A binder for this site on the Streptomyces transcriptional regulator DegU faced a mixed, largely helical surface, where leucines lay among acidic and basic side chains and beside short loops. It had to cover the greasy patches without stranding the charges around them. All structures and outcomes described here were computed, and none was confirmed by experiment.

Target sequence: MKPLTENHPLDFSCLTGREVEVLLLLASGEQNRRLARHLGIAERTIRAHTASIVRKLRLKSRFEAAIVAHLYADDIKDLETTQQRSAA

Starting binder, a nanobody: EVKLVESGGGLVQPGGSLRLSCAASGSTSSISIMGWYRQTPGKQRDLVADIFGEGYTLYGDSVKGRFTISRDNTKNTVYLQMNSLKPEDTAVYYCYGWTLDKKNYWGQGTQVTVSS

Predicted complex (target, then binder):
Amino acid sequence: MKPLTENHPLDFSCLTGREVEVLLLLASGEQNRRLARHLGIAERTIRAHTASIVRKLRLKSRFEAAIVAHLYADDIKDLETTQQRSAA
Amino acid sequence: EVKLVESGGGLVQPGGSLRLSCAASGSTSSISIMGWYRQTPGKQRDLVADIFGEGYTLYGDSVKGRFTISRDNTKNTVYLQMNSLKPEDTAVYYCYGWTLDKKNYWGQGTQVTVSS
Repeated sequence: MKPLTENHPLDFSCLTGREVEVLLLLASGEQNRRLARHLGIAERTIRAHTASIVRKLRLKSRFEAAIVAHLYADDIKDLETTQQRSAA
Repeated sequence: EVKLVESGGGLVQPGGSLRLSCAASGSTSSISIMGWYRQTPGKQRDLVADIFGEGYTLYGDSVKGRFTISRDNTKNTVYLQMNSLKPEDTAVYYCYGWTLDKKNYWGQGTQVTVSS
């Protein structure tokens, strides 16, 4: 079951800056080994951030996280367009 | 605070090239992502390219293979080399910065027009 924003808004504010960075990169669809090489960090660090992201956003998998990153990149970055949504 | 200033926009014929520049000043040490977005009237802005602190790059699907983002960290400047320009690339291009404390910064925008 994929609870992608149907009556359950995703709350990206609970992510750290590093978790936001990793989440945005998951939209690329690249394997963790390649992301780790490109970012200059260990593969295990990518896995740890991914697991934390999945848990904090209450997703089922890395695949769901990649979909969320693709669909909601602007919200994840907290761009100006998100300020037009209801603040409530 | 971070201030972003774009340059390099203009009018170009289809198939031509332009190079955009964006210089960052102020509290630049915390910038993790820099990049470019573009917007046409009546539409949402679209990601053109992001570059992350270690040099990892992401591109919008419509510009892959034609545009190249690069970053000079010693000058706190990002560049967008735009080749093989099409009329569909006509837009206001905004420099974008994102810091690790999750704050966004925008330039004022520069117009790119691709027309015969």

Numbering runs sequentially along each chain and follows no antibody scheme. Every change refers to the binder and was made on the running best, initially the starting design.

The first candidate was K102L, in CDR3. The lysine had hydrogen-bonded to the backbone of target S13 and L15 and rested against G17. With K102L, the predicted hold on the target loosened sharply, and no reliable pose emerged. Leucine has no side-chain donor for backbone carbonyls, which probably explained the loss.

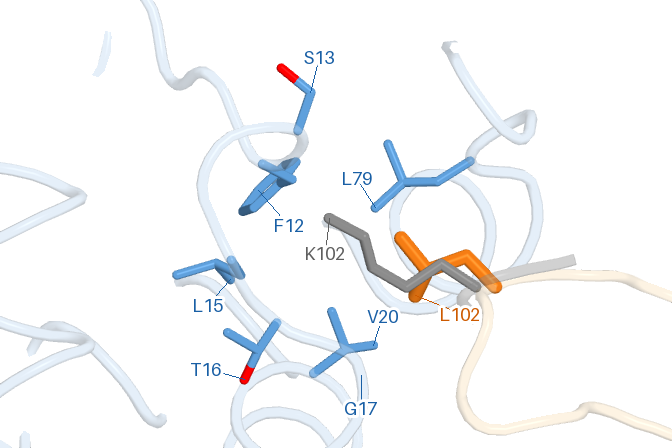
K102L is shown near target S13, L15 and G17, with the old side chain gray, the new one orange and target residues blue. The close-ups each come from a single predicted structure, whose polar contacts are dashed; the text goes by what most predictions agree on, which may be fewer bonds.

Next came F52Y/L100Y. In CDR2, F52 had lain against target E21, L24 and L25, while L100 in CDR3 only grazed G17. The variant was predicted to perform better and became the running best. Y52 kept the same neighbors, whereas Y100 both stacked against and hydrogen-bonded to target R18 and E21. A ring tipped with a hydroxyl plausibly suited these long charged side chains, although neither change was tested alone.

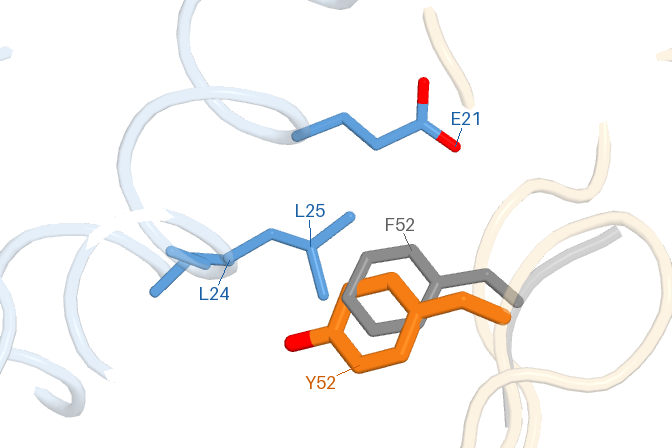
F52Y is shown with target E21, L24 and L25.

Y100A/N104T altered that tyrosine together with CDR3 N104, which had hydrogen-bonded to the backbone of target K77 and D78 and touched L79. The modelled grip weakened greatly, leaving the binding geometry uncertain. Alanine lacks tyrosine's reach and threonine lacks asparagine's amide, so either could have been responsible.

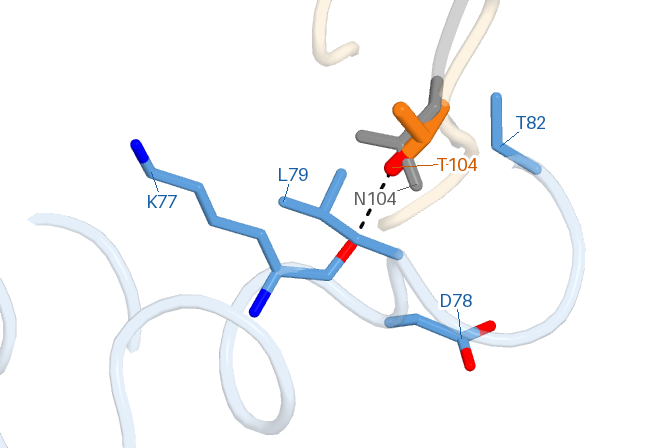
N104T is shown with target K77, D78 and L79.

D50P/Y100I replaced a CDR2 aspartate, salt-bridged to target K77, and the tyrosine at target R18 and E21. This variant was a much weaker predicted binder and could not be placed with confidence. Proline removed the charge and may have distorted the backbone, while isoleucine offered no polar group.

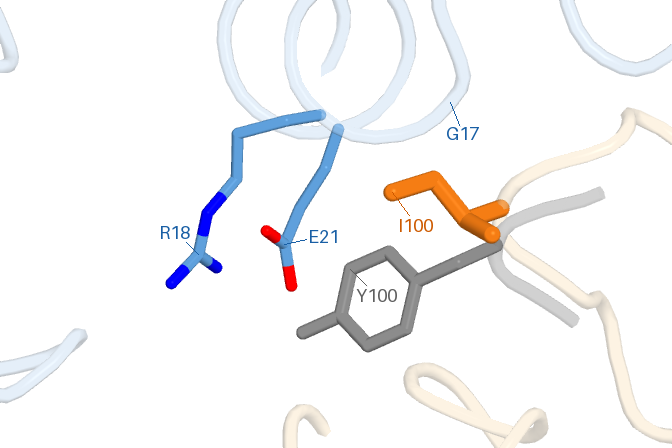
Y100I is overlaid on the earlier pose near target R18 and E21.

N104W exchanged only the asparagine bonded to the backbone of target K77 and D78. It was computed to fall far short of the running best, with no dependable pose. The indole was probably too bulky and could not reproduce the amide's hydrogen bonds.

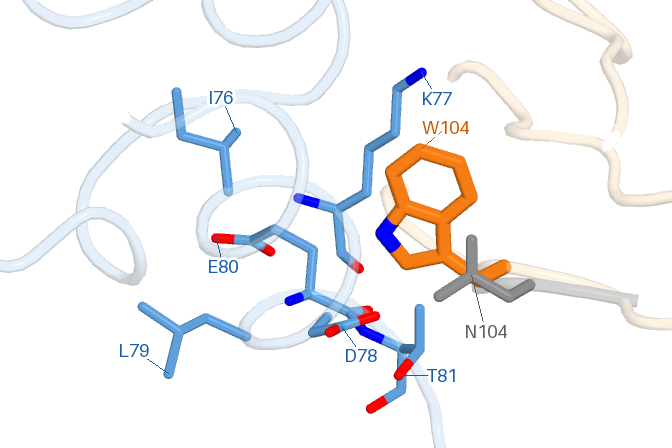
N104W is shown with target K77, D78 and L79.

Y52W/Y100P changed the tyrosine on target E21, L24 and L25 and the one on R18 and E21. The predicted hold slackened severely, and no credible complex formed. Tryptophan may have crowded the leucines, or proline may have bent CDR3 while giving up the tyrosine's contacts.

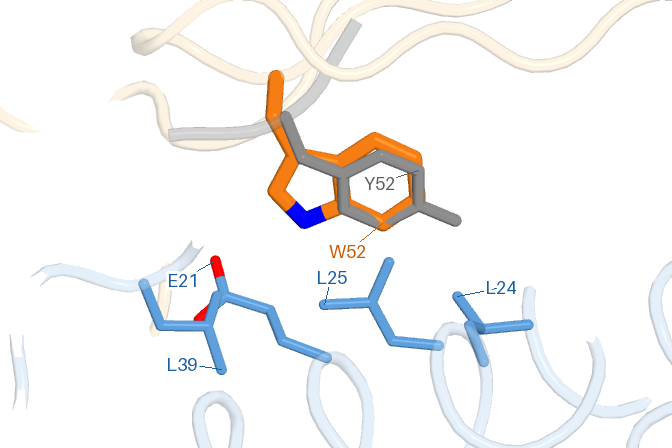
Y52W is shown with target E21, L24 and L25.

D50N/Y96W involved two neighbors of target K77: D50 had paired with its charge, and CDR3 Y96 had leaned on it and on L79. The variant performed far worse than the running best in prediction, and its pose was unresolved. Neutral asparagine cannot form a salt bridge, though the larger ring at 96 could equally have been at fault.

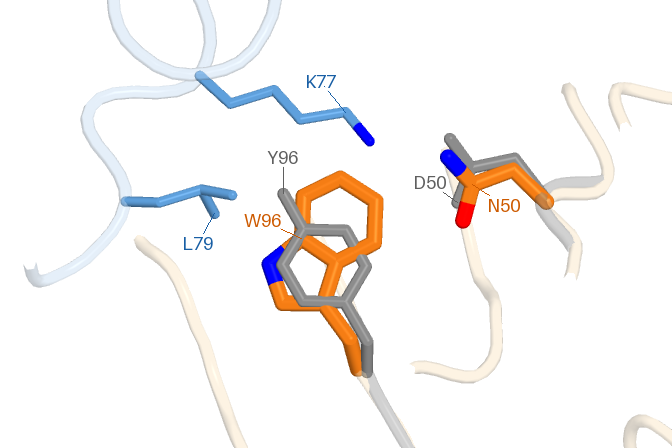
D50N/Y96W is overlaid on the earlier pose near target K77 and L79.

Y52A/N104K replaced the ring on target L24 and L25 and the amide at the K77 and D78 backbone. The computed grip loosened drastically, with no trustworthy placement. Alanine presumably left the leucines uncovered, and lysine would have brought a long, positive side chain near target K77.

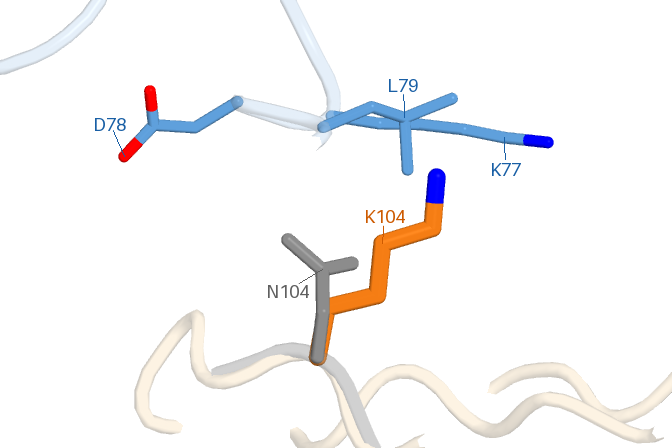
N104K is overlaid on the earlier pose near target K77, D78 and L79.

Y96M/N104Y changed two CDR3 residues that had both touched target K77 and L79. It was expected to be a far weaker binder and gave no settled pose. Methionine lacks a flat face, and tyrosine at 104 may have been too large, as suspected for tryptophan.

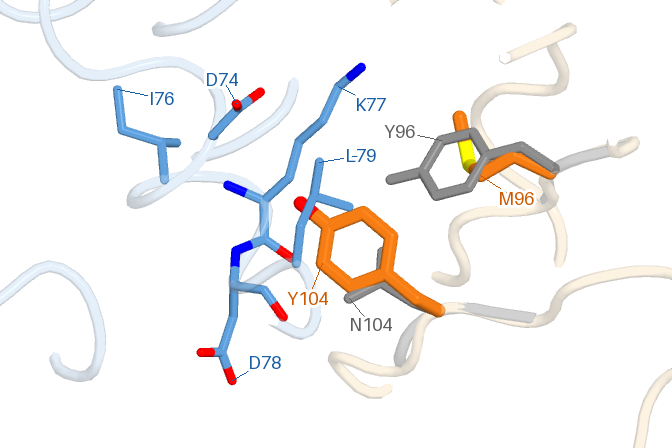
Y96M/N104Y is overlaid on the earlier pose near target K77, D78 and L79.

In S30G/Y56F, the CDR1 serine had made no lasting target contact, while CDR2 Y56 had lain against target L25, S28, E30 and H38. The pair outperformed the running best in prediction and was carried forward. G30 likewise made no steady contact, F56 kept the tyrosine's partners and added target L35, and Y52 lost its contact with E21. Shedding the hydroxyl may have let the ring settle among the leucines, but an indirect effect of glycine could not be excluded.

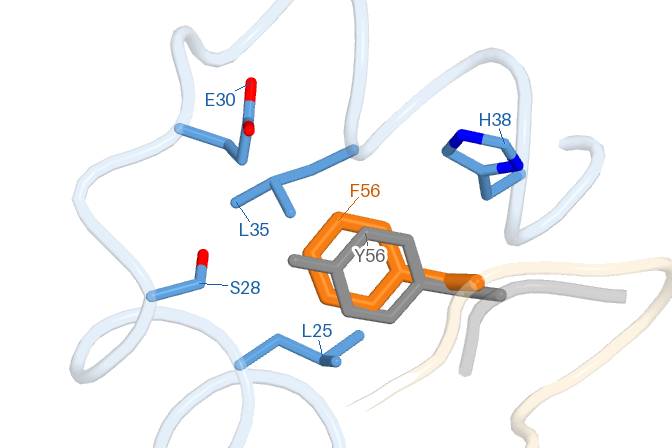
Y56F is shown with target L25, S28, E30, L35 and H38.

I33V/W98N shortened a CDR1 residue that had only brushed target L24 and replaced the CDR3 tryptophan lying on G17 and V20. The modelled hold became far looser, and the pose was indeterminate. Glycine leaves a helix face open to a broad ring, so losing the indole was the likelier cause, though it was not isolated.

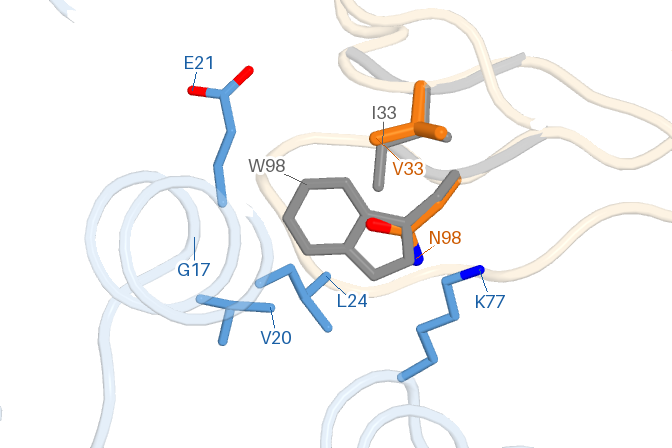
I33V/W98N is overlaid on the earlier pose near target G17, V20 and L24.

L58F changed a CDR2 leucine that had made only glancing contact with target L24 and S28. It was predicted to perform better and became the running best. F58 lay against target L25, A27 and S28, while framework Y37 gained a hydrogen bond to target D74 and Y52 regained E21. The larger ring apparently reached helix surface that leucine had left uncovered.

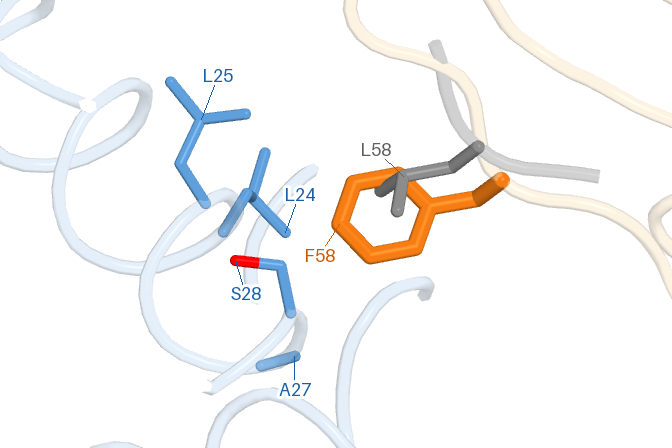
L58F is shown with target L24, L25, A27 and S28.

Y52R/F56S replaced two rings that shared target L25, with Y52 also covering E21 and L24, and F56 covering S28, E30, L35 and H38. The predicted grip weakened greatly, and no convincing arrangement was found. Two polar side chains were probably poor cover for the leucines.

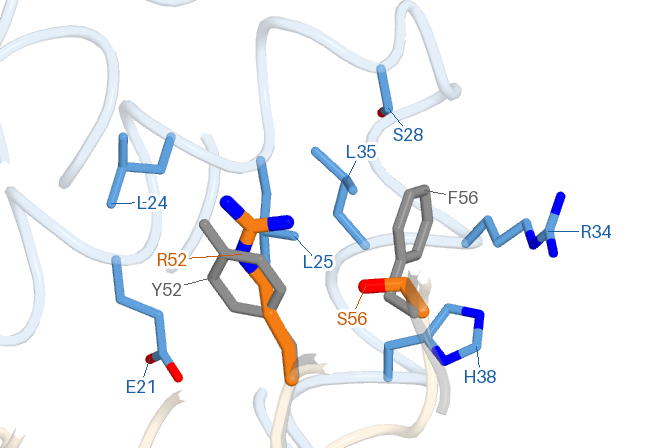
Y52R/F56S is overlaid on the earlier pose near target L24, L25, L35 and H38.

Y52F/Y100R restored phenylalanine over target E21, L24 and L25 and replaced the tyrosine that touched R18 and hydrogen-bonded to E21. The variant was about as effective a predicted binder as the running best, which was retained. F52 kept both leucines, lost E21 and made a backbone hydrogen bond to target H38, while binder S32 and W98 came to rest against E21. R100 formed a salt bridge with E21 but lay near target R18, so attraction and repulsion may have cancelled.

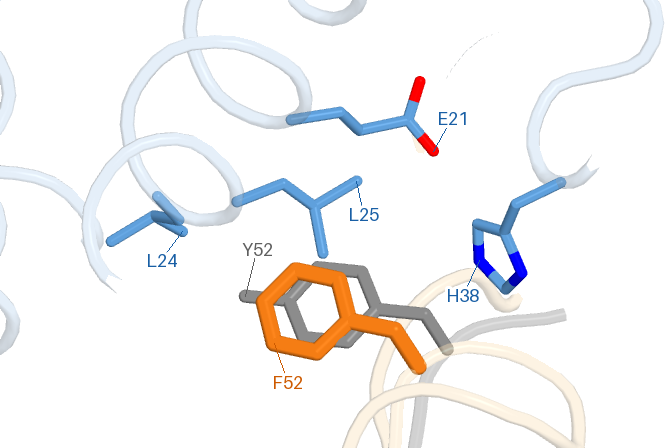
Y52F is shown with target E21, L24, L25 and H38.

In S32D/N104Q, the CDR1 serine had hydrogen-bonded to target E21. N104 had kept its backbone bonds and its contact with target L79, and by now also touched and hydrogen-bonded to T82. The pair badly underperformed the running best in prediction, without a reliable pose. Aspartate would have faced a like charge, and glutamine's extra carbon may have displaced the amide.

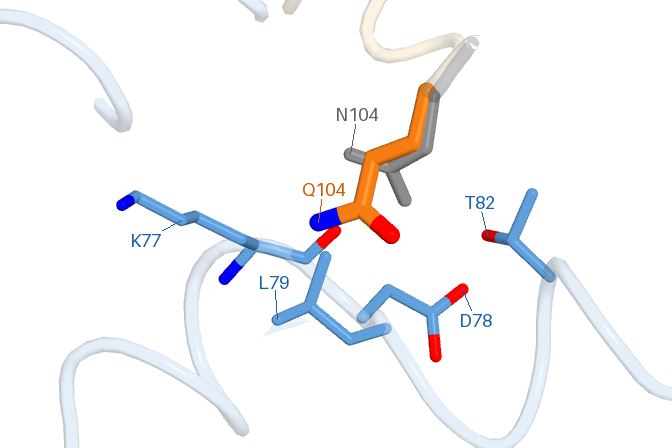
N104Q is overlaid on the earlier pose near target K77, D78, L79 and T82.

Y52D altered only the ring on target E21, L24 and L25. The computed hold loosened sharply, and the binder could not be confidently positioned. A short carboxylate probably both uncovered the leucines and repelled E21.

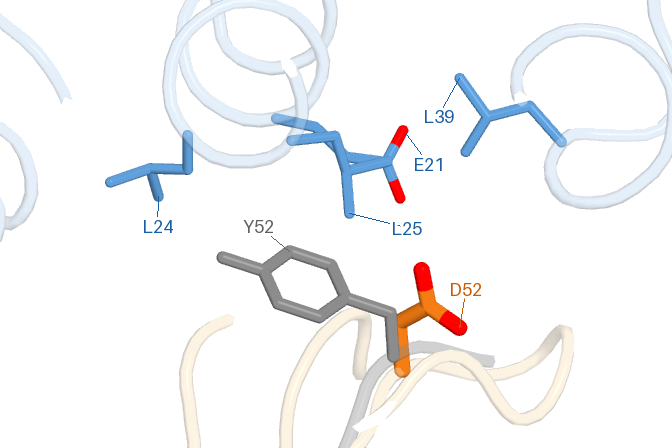
Y52D is overlaid on the earlier pose near target E21, L24 and L25.

Y100A/N104L replaced the tyrosine at target R18 and E21 and the asparagine bonded to K77, D78 and T82. It was predicted to perform far worse than the running best and yielded no dependable geometry. Leucine approximates asparagine's shape without its hydrogen bonding, but the loss of the ring at 100 may also have contributed.

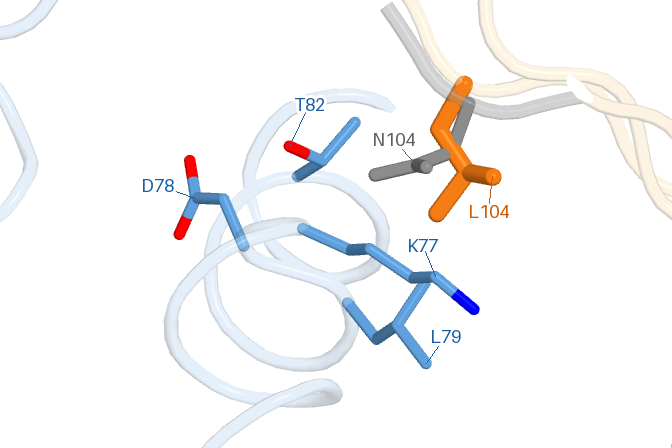
N104L is overlaid on the earlier pose near target K77, D78, L79 and T82.

The best design overall carried S30G/F52Y/Y56F/L58F/L100Y. It had a confidently modelled interface and was predicted to bind far better than the starting design.

Final sequence: EVKLVESGGGLVQPGGSLRLSCAASGSTSGISIMGWYRQTPGKQRDLVADIYGEGFTFYGDSVKGRFTISRDNTKNTVYLQMNSLKPEDTAVYYCYGWTYDKKNYWGQGTQVTVSS

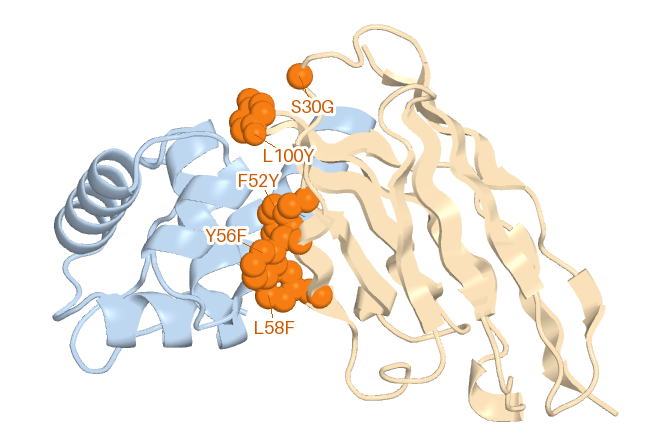
The final complex is shown with the target pale blue, the binder pale orange and the side chains that differ from the start as orange spheres.

The predictions favored aromatic cover of the patch around target L24 and L25, with tyrosine or phenylalanine at binder position 52 and phenylalanine at 56 and 58. At 100 they favored a long side chain with a polar tip for target E21, either tyrosine or, alongside F52, arginine. They also favored keeping K102 and N104, whose polar groups met exposed target backbone. Support for D50 opposite target K77, Y96 on K77 and L79, W98 on G17 and V20, and S32 at E21 was less direct, because these were changed only in pairs.

The clearest changes to avoid were leucine at 102, tryptophan at 104 and aspartate at 52, each sufficient alone for a large predicted loss. Every other replacement of N104 also fared poorly in combination. Overall, the predictions favored extending ring contacts where the binder had only skimmed the target while preserving its existing polar anchors.